Researcher: The target is a lumazine-binding protein from an unclassified Mesorhizobium, possibly one domain of it: MRAAFHPRASIIGNFQGAVEWLSVDAYVGEVMGAGLPPNTSPNWTVASLDITGDAATVKVEDEFGTTRFTDYLSLLKIAGEWKIVIKLYHLHH

The starting binder is a nanobody, numbered sequentially along its chain: QVQLVESGGGLVQAGGSLRLSCAASGRTSSIYSMGWFRQAPGKEREFVAVVYRRTGTTDYAHSVKGRFTISRDNAKNTVYLQMNSLKPEDTAVYYCAVKAWDDDDRLQFYWGQGTQVTVSS

The predicted pose of the binder on its target:
Amino acid sequence: MRAAFHPRASIIGNFQGAVEWLSVDAYVGEVMGAGLPPNTSPNWTVASLDITGDAATVKVEDEFGTTRFTDYLSLLKIAGEWKIVIKLYHLHH
Amino acid sequence: QVQLVESGGGLVQAGGSLRLSCAASGRTSSIYSMGWFRQAPGKEREFVAVVYRRTGTTDYAHSVKGRFTISRDNAKNTVYLQMNSLKPEDTAVYYCAVKAWDDDDRLQFYWGQGTQVTVSS
Repeated sequence: MRAAFHPRASIIGNFQGAVEWLSVDAYVGEVMGAGLPPNTSPNWTVASLDITGDAATVKVEDEFGTTRFTDYLSLLKIAGEWKIVIKLYHLHH
Repeated sequence: QVQLVESGGGLVQAGGSLRLSCAASGRTSSIYSMGWFRQAPGKEREFVAVVYRRTGTTDYAHSVKGRFTISRDNAKNTVYLQMNSLKPEDTAVYYCAVKAWDDDDRLQFYWGQGTQVTVSS
């Protein structure tokens, strides 16, 4: 299952000189609205994972279209489920 | 490529309203989202509002939520920013911004030239 976002999570990053600070609703709309315009398979890998109790950080390398991101996820375990509370991304050139 | 032209800026008294428009042309079928950023003198450019093409989902900066409304006319490839209850701190150059797929299937920002909004007390 794709990691579920906490409803109050933030998606933050610098996209080509403009800092975005998006809600989950905006981010889900962005993902759903984008579609994969050429049928590119999204690729992602976990580069690192660090868990302490109910808190975790995950570094992910991914592609969206031909664009590559490095994501830093902060997660909290709430009611037995891991929820993403922050996604901080870096856009590669 | 997508070209953007903003309009609707001007001088307004505090408490007043303005409506900004941004018309997109060119490769408009590739537009993914349309929105607004603003930049006051000596400050960093900041996010104001966005609307997504397919879902119509909107998002706003905390500082403008409840006062500004973004909307889109799909037939005209135009986005609007209705700005109500304007404050002097809303004074800035407002930039239309579009995310769109380029010819190489990269997601890119495209920017307008900006339109000045000045709110006097």

Modeller: Every structure and outcome here is computed, and none has been checked by experiment.

Researcher: Take Y32V/D59E. The binder's Y32, in CDR1, hydrogen-bonds to target E30 and lies against E30, G33 and A34. Its D59, in CDR2, hydrogen-bonds to target S23 and rests on A26. Is this favourable for binding?

Modeller: It is predicted to be neither favourable nor harmful, so the starting design remains the incumbent. V32 keeps only target A34, while E59 retains A26 and one bond to S23. The tyrosine's bond to E30 seems dispensable.

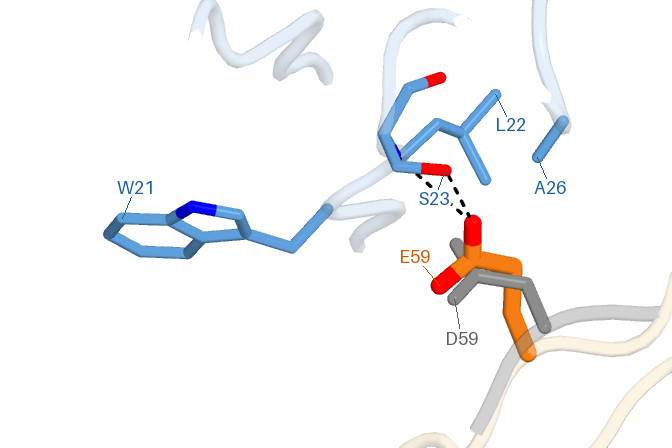
D59E near target W21, L22, S23 and A26, with the old side chain gray, the new one orange and target residues blue. Throughout, dashed lines are the polar contacts of just the one model drawn; only those that persist from model to model count as bonds in the text.

Researcher: In T55W/W101L, CDR2's T55 grazes target G29, M32 and G33, and CDR3's W101 sits against target P37 and F64. Gain, loss or neutral?

Modeller: A predicted loss, with no reliable placement on the target. Leucine may cover that nonpolar patch too poorly, or tryptophan may crowd the helix beside position 55.

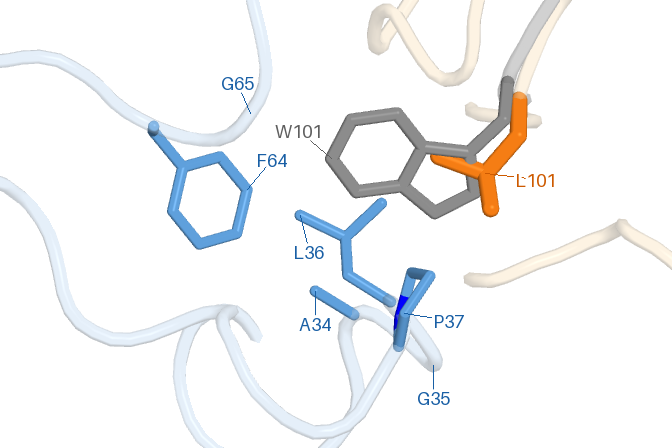
W101L with target A34, G35, L36, P37, F64 and G65.

Researcher: D59L/L107Y replaces the binder's partner for target S23, along with a CDR3 leucine that touches target F15 and bonds through its backbone to T67. Would it bind better or worse than the incumbent?

Modeller: Worse, by prediction, and its pose is uncertain. Leucine's side chain cannot hydrogen-bond to S23, and tyrosine may be too bulky beside F15. Either could be responsible.

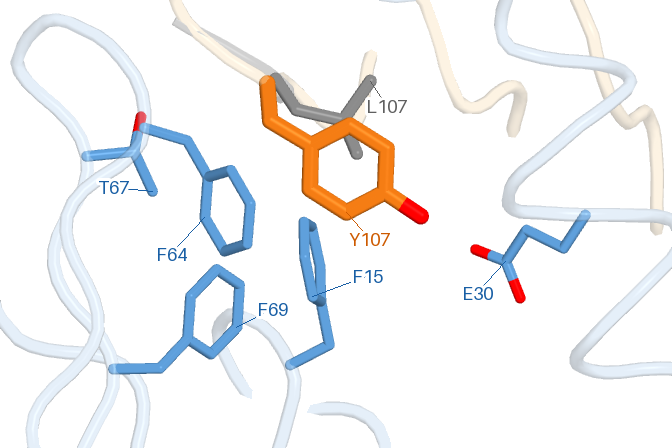
L107Y with target F15, E30, F64, T67 and F69.

Researcher: T55G/D105G removes the lightly engaged threonine and a CDR3 aspartate that rests on target P38 and makes backbone hydrogen bonds with T66. Is that favourable?

Modeller: The prediction is unfavourable, with no trustworthy binding arrangement. Glycine can still form backbone bonds, but its flexibility may loosen the loops that present them.

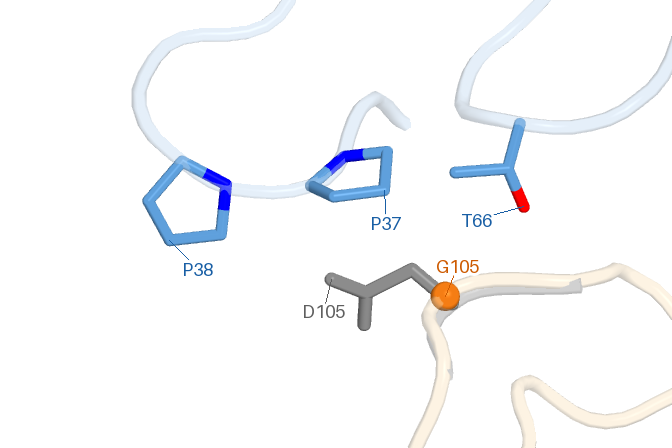
D105G with target P37, P38 and T66.

Researcher: Y32L/D59Q revisits the binder residues facing target E30 and S23. How would you label it?

Modeller: Neutral in the model. L32 touches only target A34, and binder Y52 loses its bond to E30. Q59 bonds to the backbone of target W21 and S23 and contacts L22 and A26, which may compensate. The acid at 59 appears optional.

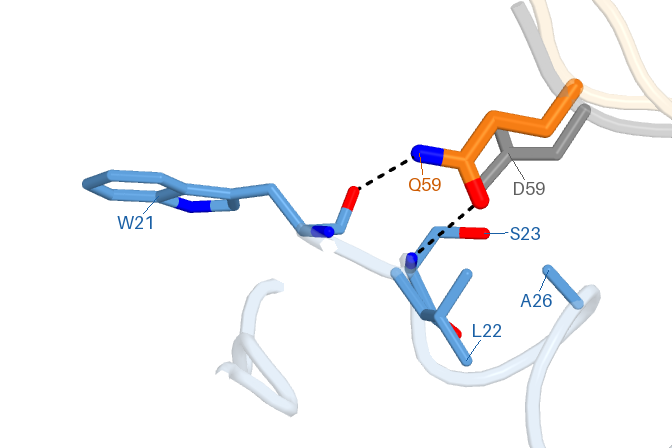
D59Q with target W21, L22, S23 and A26.

Researcher: With T57E/D105H, CDR2's T57 starts against target D25, and D105 against P38 and T66. Better or worse than the incumbent?

Modeller: It is expected to bind worse, and no dependable pose emerges. Glutamate near the target's acidic D25 and E30 could be repelled, while histidine might disturb the loop along T66.

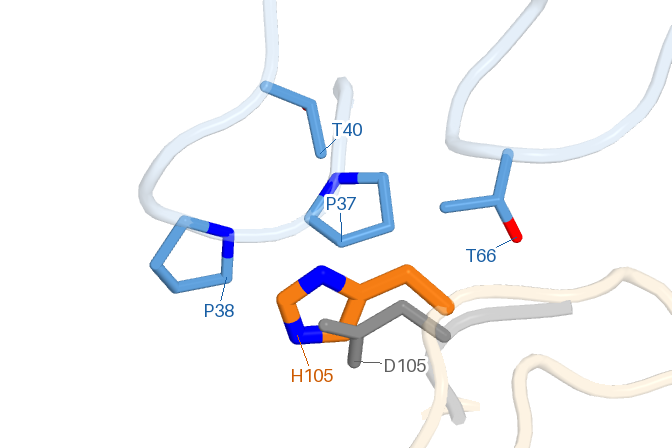
D105H with target P37, P38, T40 and T66.

Researcher: Y32P/D104Y changes the tyrosine on target E30 and a CDR3 aspartate whose backbone bonds to target T66. Is the change favourable?

Modeller: No, it is predicted to be unfavourable, without a clear docking position. Valine and leucine are tolerated at 32, so losing the ring is an unlikely explanation. Proline may distort CDR1, or the new tyrosine may reshape CDR3.

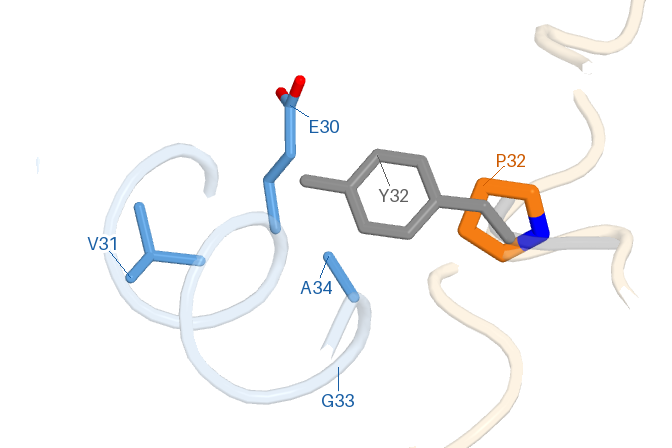
Y32P, laid onto the earlier design's pose, with target E30, V31, G33 and A34.

Researcher: D59S/L107V shortens the binder residues that meet target S23 and F15, respectively. Gain, loss or neutral?

Modeller: Computed as neutral. S59 keeps target A26 but no longer bonds to S23. V107 touches target F15 and F64, with backbone bonds to Q16 and T67. Elsewhere, binder R106 engages target T66, while binder Y52 and Q108 lose hydrogen bonds. The changes seem to balance, and a compact hydrophobic residue apparently suits 107.

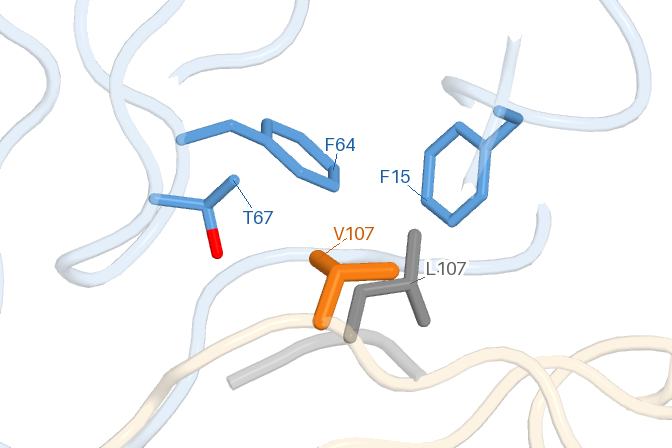
L107V with target F15, F64 and T67.

Researcher: Consider K99M/F109E in CDR3. K99 forms salt bridges with target E20 and E30 and touches F15. F109 lies on target F15 and A18, its backbone bonded to Q16. Better or worse?

Modeller: Predicted to be worse than the incumbent, with the pose unresolved. Methionine cannot form those salt bridges, and glutamate puts charge on a nonpolar patch of an already acidic surface. Both plausibly hurt.

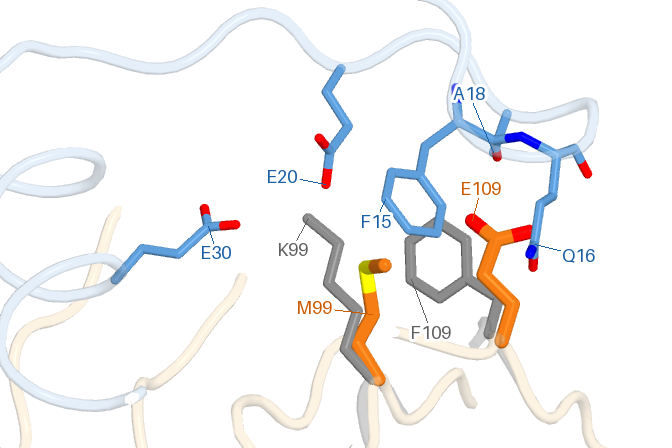
K99M/F109E, laid onto the earlier design's pose, with target F15, Q16, A18, E20 and E30.

Researcher: K99G/Q108R removes the same lysine and replaces a CDR3 glutamine that hydrogen-bonds to target Q16. Is it favourable?

Modeller: Unfavourable in the prediction, again without a convincing pose. Arginine at 108 preserves the net charge, so the location of the charge may matter. Both variants lacking K99 fare poorly, though neither isolates it.

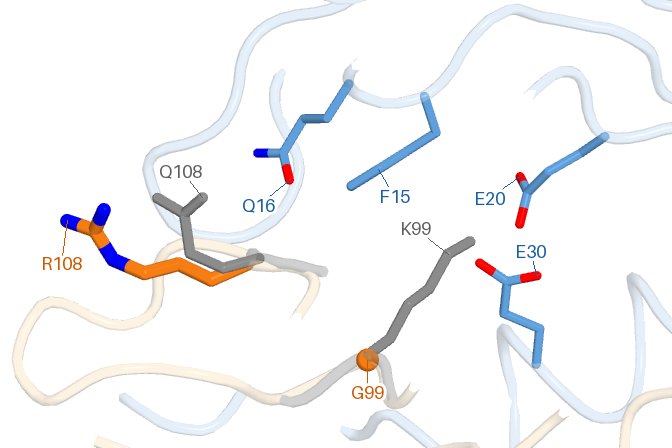
K99G/Q108R, laid onto the earlier design's pose, with target F15, Q16, E20 and E30.

Researcher: T57S/D59G trims the CDR2 residues on target D25 and on S23 and A26. Which label applies?

Modeller: Neutral, as modelled. S57 only brushes target G29, and G59 hardly reaches A26, while the binder's framework F47 gains contact with target L22. The bonds to S23 again look expendable, which suggests the earlier D59L/L107Y result has another cause.

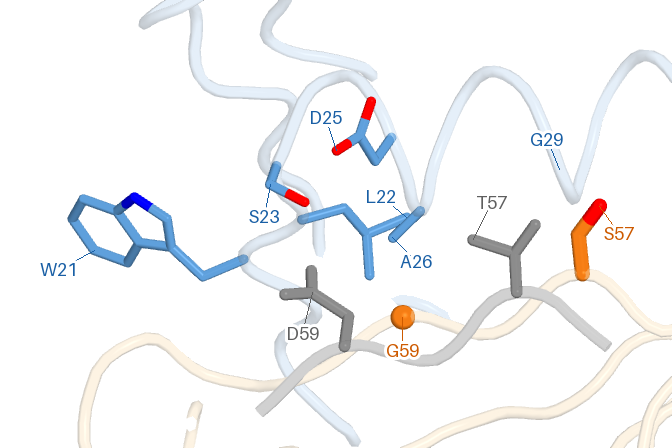
T57S/D59G with target W21, L22, S23, D25, A26 and G29.

Researcher: In R106Y/F109M, CDR3's R106 only skims target T66, T67, H92 and H93, while F109 covers F15 and A18. Would this bind better or worse?

Modeller: Better, according to the prediction, and it becomes the incumbent. Y106 lies against target T67 and H93, bonds to the backbone of H92, and uses its own backbone to bond to T66. M109 keeps F15 and the backbone bond to Q16. The tyrosine probably helps by combining a flat packing surface with a hydroxyl, but the two swaps are not separated.

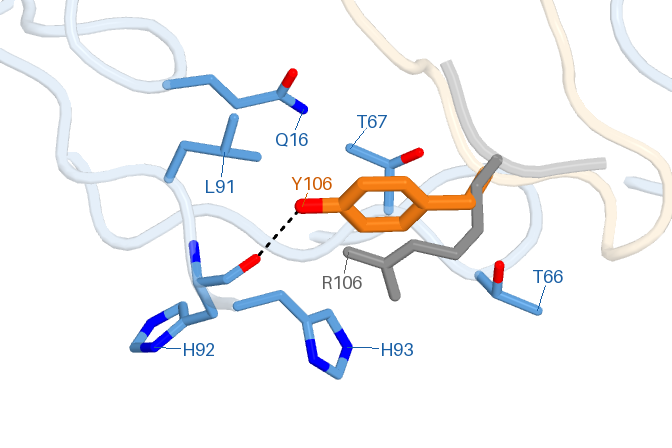
R106Y with target Q16, T66, T67, L91, H92 and H93.

Researcher: On that incumbent, W101M/M109K replaces the tryptophan by target F64 and the methionine on target F15. Is this favourable?

Modeller: No, the model finds it unfavourable and cannot place it reliably. Lysine brings charge to the F15 patch, as glutamate does in K99M/F109E, and methionine at 101 lacks a broad ring, like the earlier leucine. Either may be costly.

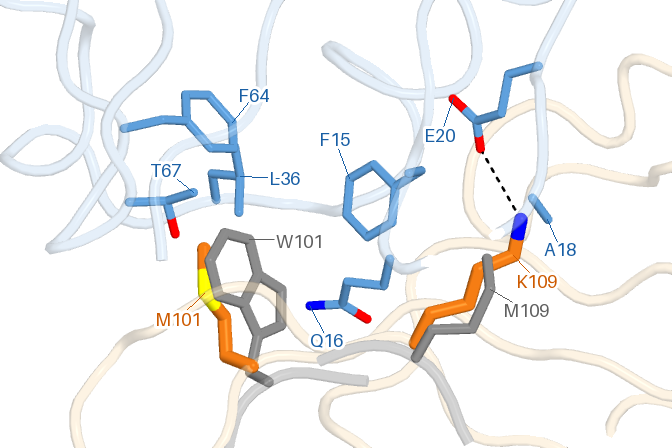
W101M/M109K with target F15, Q16, A18, E20, L36, F64 and T67.

Researcher: For T55R/T57S, the incumbent's T55 is only just in reach of target G29 and G33, and its T57 of D25. Gain, loss or neutral?

Modeller: A predicted gain, and both swaps carry forward. R55 bonds to the backbone of target G29 and, through its own backbone, to E30. S57 rests on A26 and E30 and bonds to E30 through both side chain and backbone. Binder R54 and G56 add bonds to this helix, while Y32 leaves E30. CDR2 seems to resettle around that glutamate, perhaps helped by the positive charge. T57S brings no gain alongside D59G, so it may need this context.

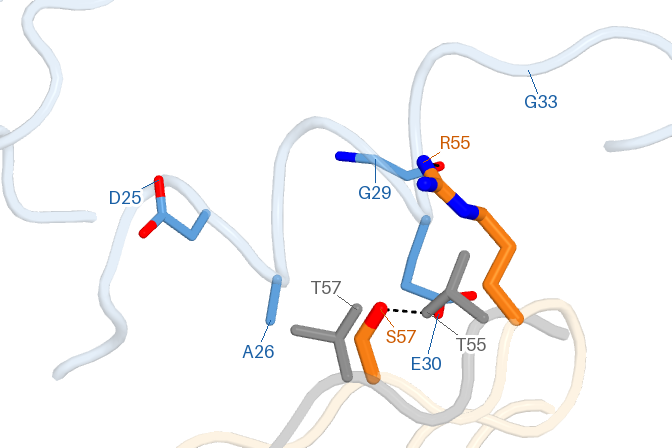
T55R/T57S with target D25, A26, G29, E30 and G33.

Researcher: R55G/L107S removes that arginine on target G29 and E30, plus the leucine now touching target F15 and F64 and backbone-bonded to Q16 and T67. Better or worse than the incumbent?

Modeller: Far worse in the prediction, with no credible pose. Glycine may relax CDR2's hold on the helix, and serine offers little to two phenylalanines. Weakening both sites together could explain the size of the drop.

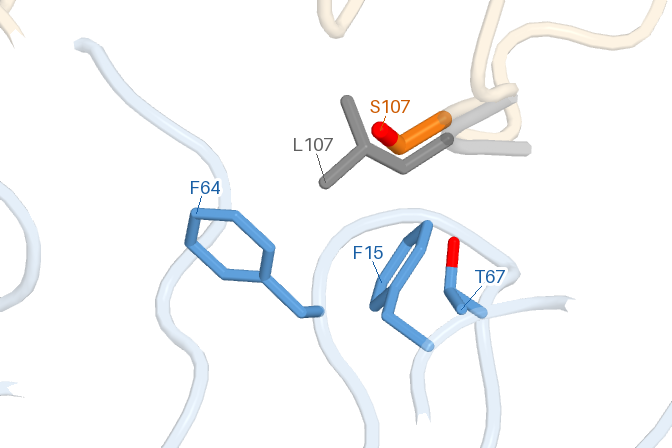
R55G/L107S, laid onto the earlier design's pose, with target F15, F64 and T67.

Researcher: In T58V/Q108Y, CDR2's T58 makes marginal contact with target A26, as Q108 now does with target Q16. Is it favourable?

Modeller: Yes, it is predicted to be favourable and becomes the incumbent. V58 still only grazes target A26, Y108 brushes F15 and Q16, and binder M109 loses its packing against Q16. The contacts do not explain the improvement.

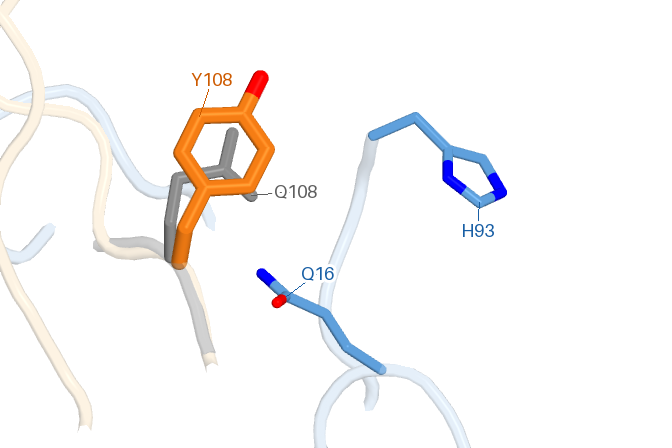
Q108Y with target Q16 and H93.

Researcher: Which design is best overall?

Modeller: That one, carrying T55R/T57S/T58V/R106Y/Q108Y/F109M. It is predicted to bind far better than the start, although confidence in its interface is only moderate: QVQLVESGGGLVQAGGSLRLSCAASGRTSSIYSMGWFRQAPGKEREFVAVVYRRRGSVDYAHSVKGRFTISRDNAKNTVYLQMNSLKPEDTAVYYCAVKAWDDDDYLYMYWGQGTQVTVSS

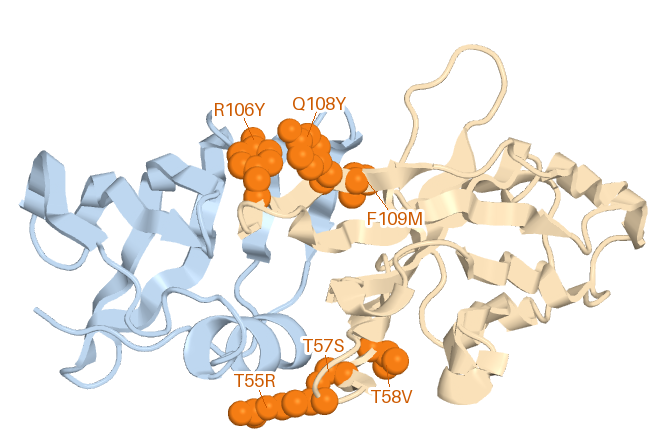
The whole final complex, with the target pale blue, the binder pale orange and side chains that differ from the start as orange spheres.

Researcher: What does this target want from a binder?

Modeller: The predictions favour hydrophobic cover for target F15 and F64: leucine or valine at binder 107, methionine or phenylalanine at 109, and tryptophan at 101. Framework F37 and W111 cover target A18, and F47 meets L22. They also favour lysine at binder 99, paired with target E20, and hydrogen bonds from R54, R55 and a small, polar S57 to the target helix around G29 and E30. Binder residues 104 to 107 hold target T66 and T67 through their backbone, with tyrosine at 106 reaching H92 and H93. Binder positions 32 and 59 accept several replacements.

Because every variant pairs two swaps, the cautions are inferences. The predictions argue against charge at 109, serine or tyrosine at 107, losing K99 or W101, an acid at 57, and swaps likely to unsettle the loops, such as glycine at 55 or 105 and proline at 32.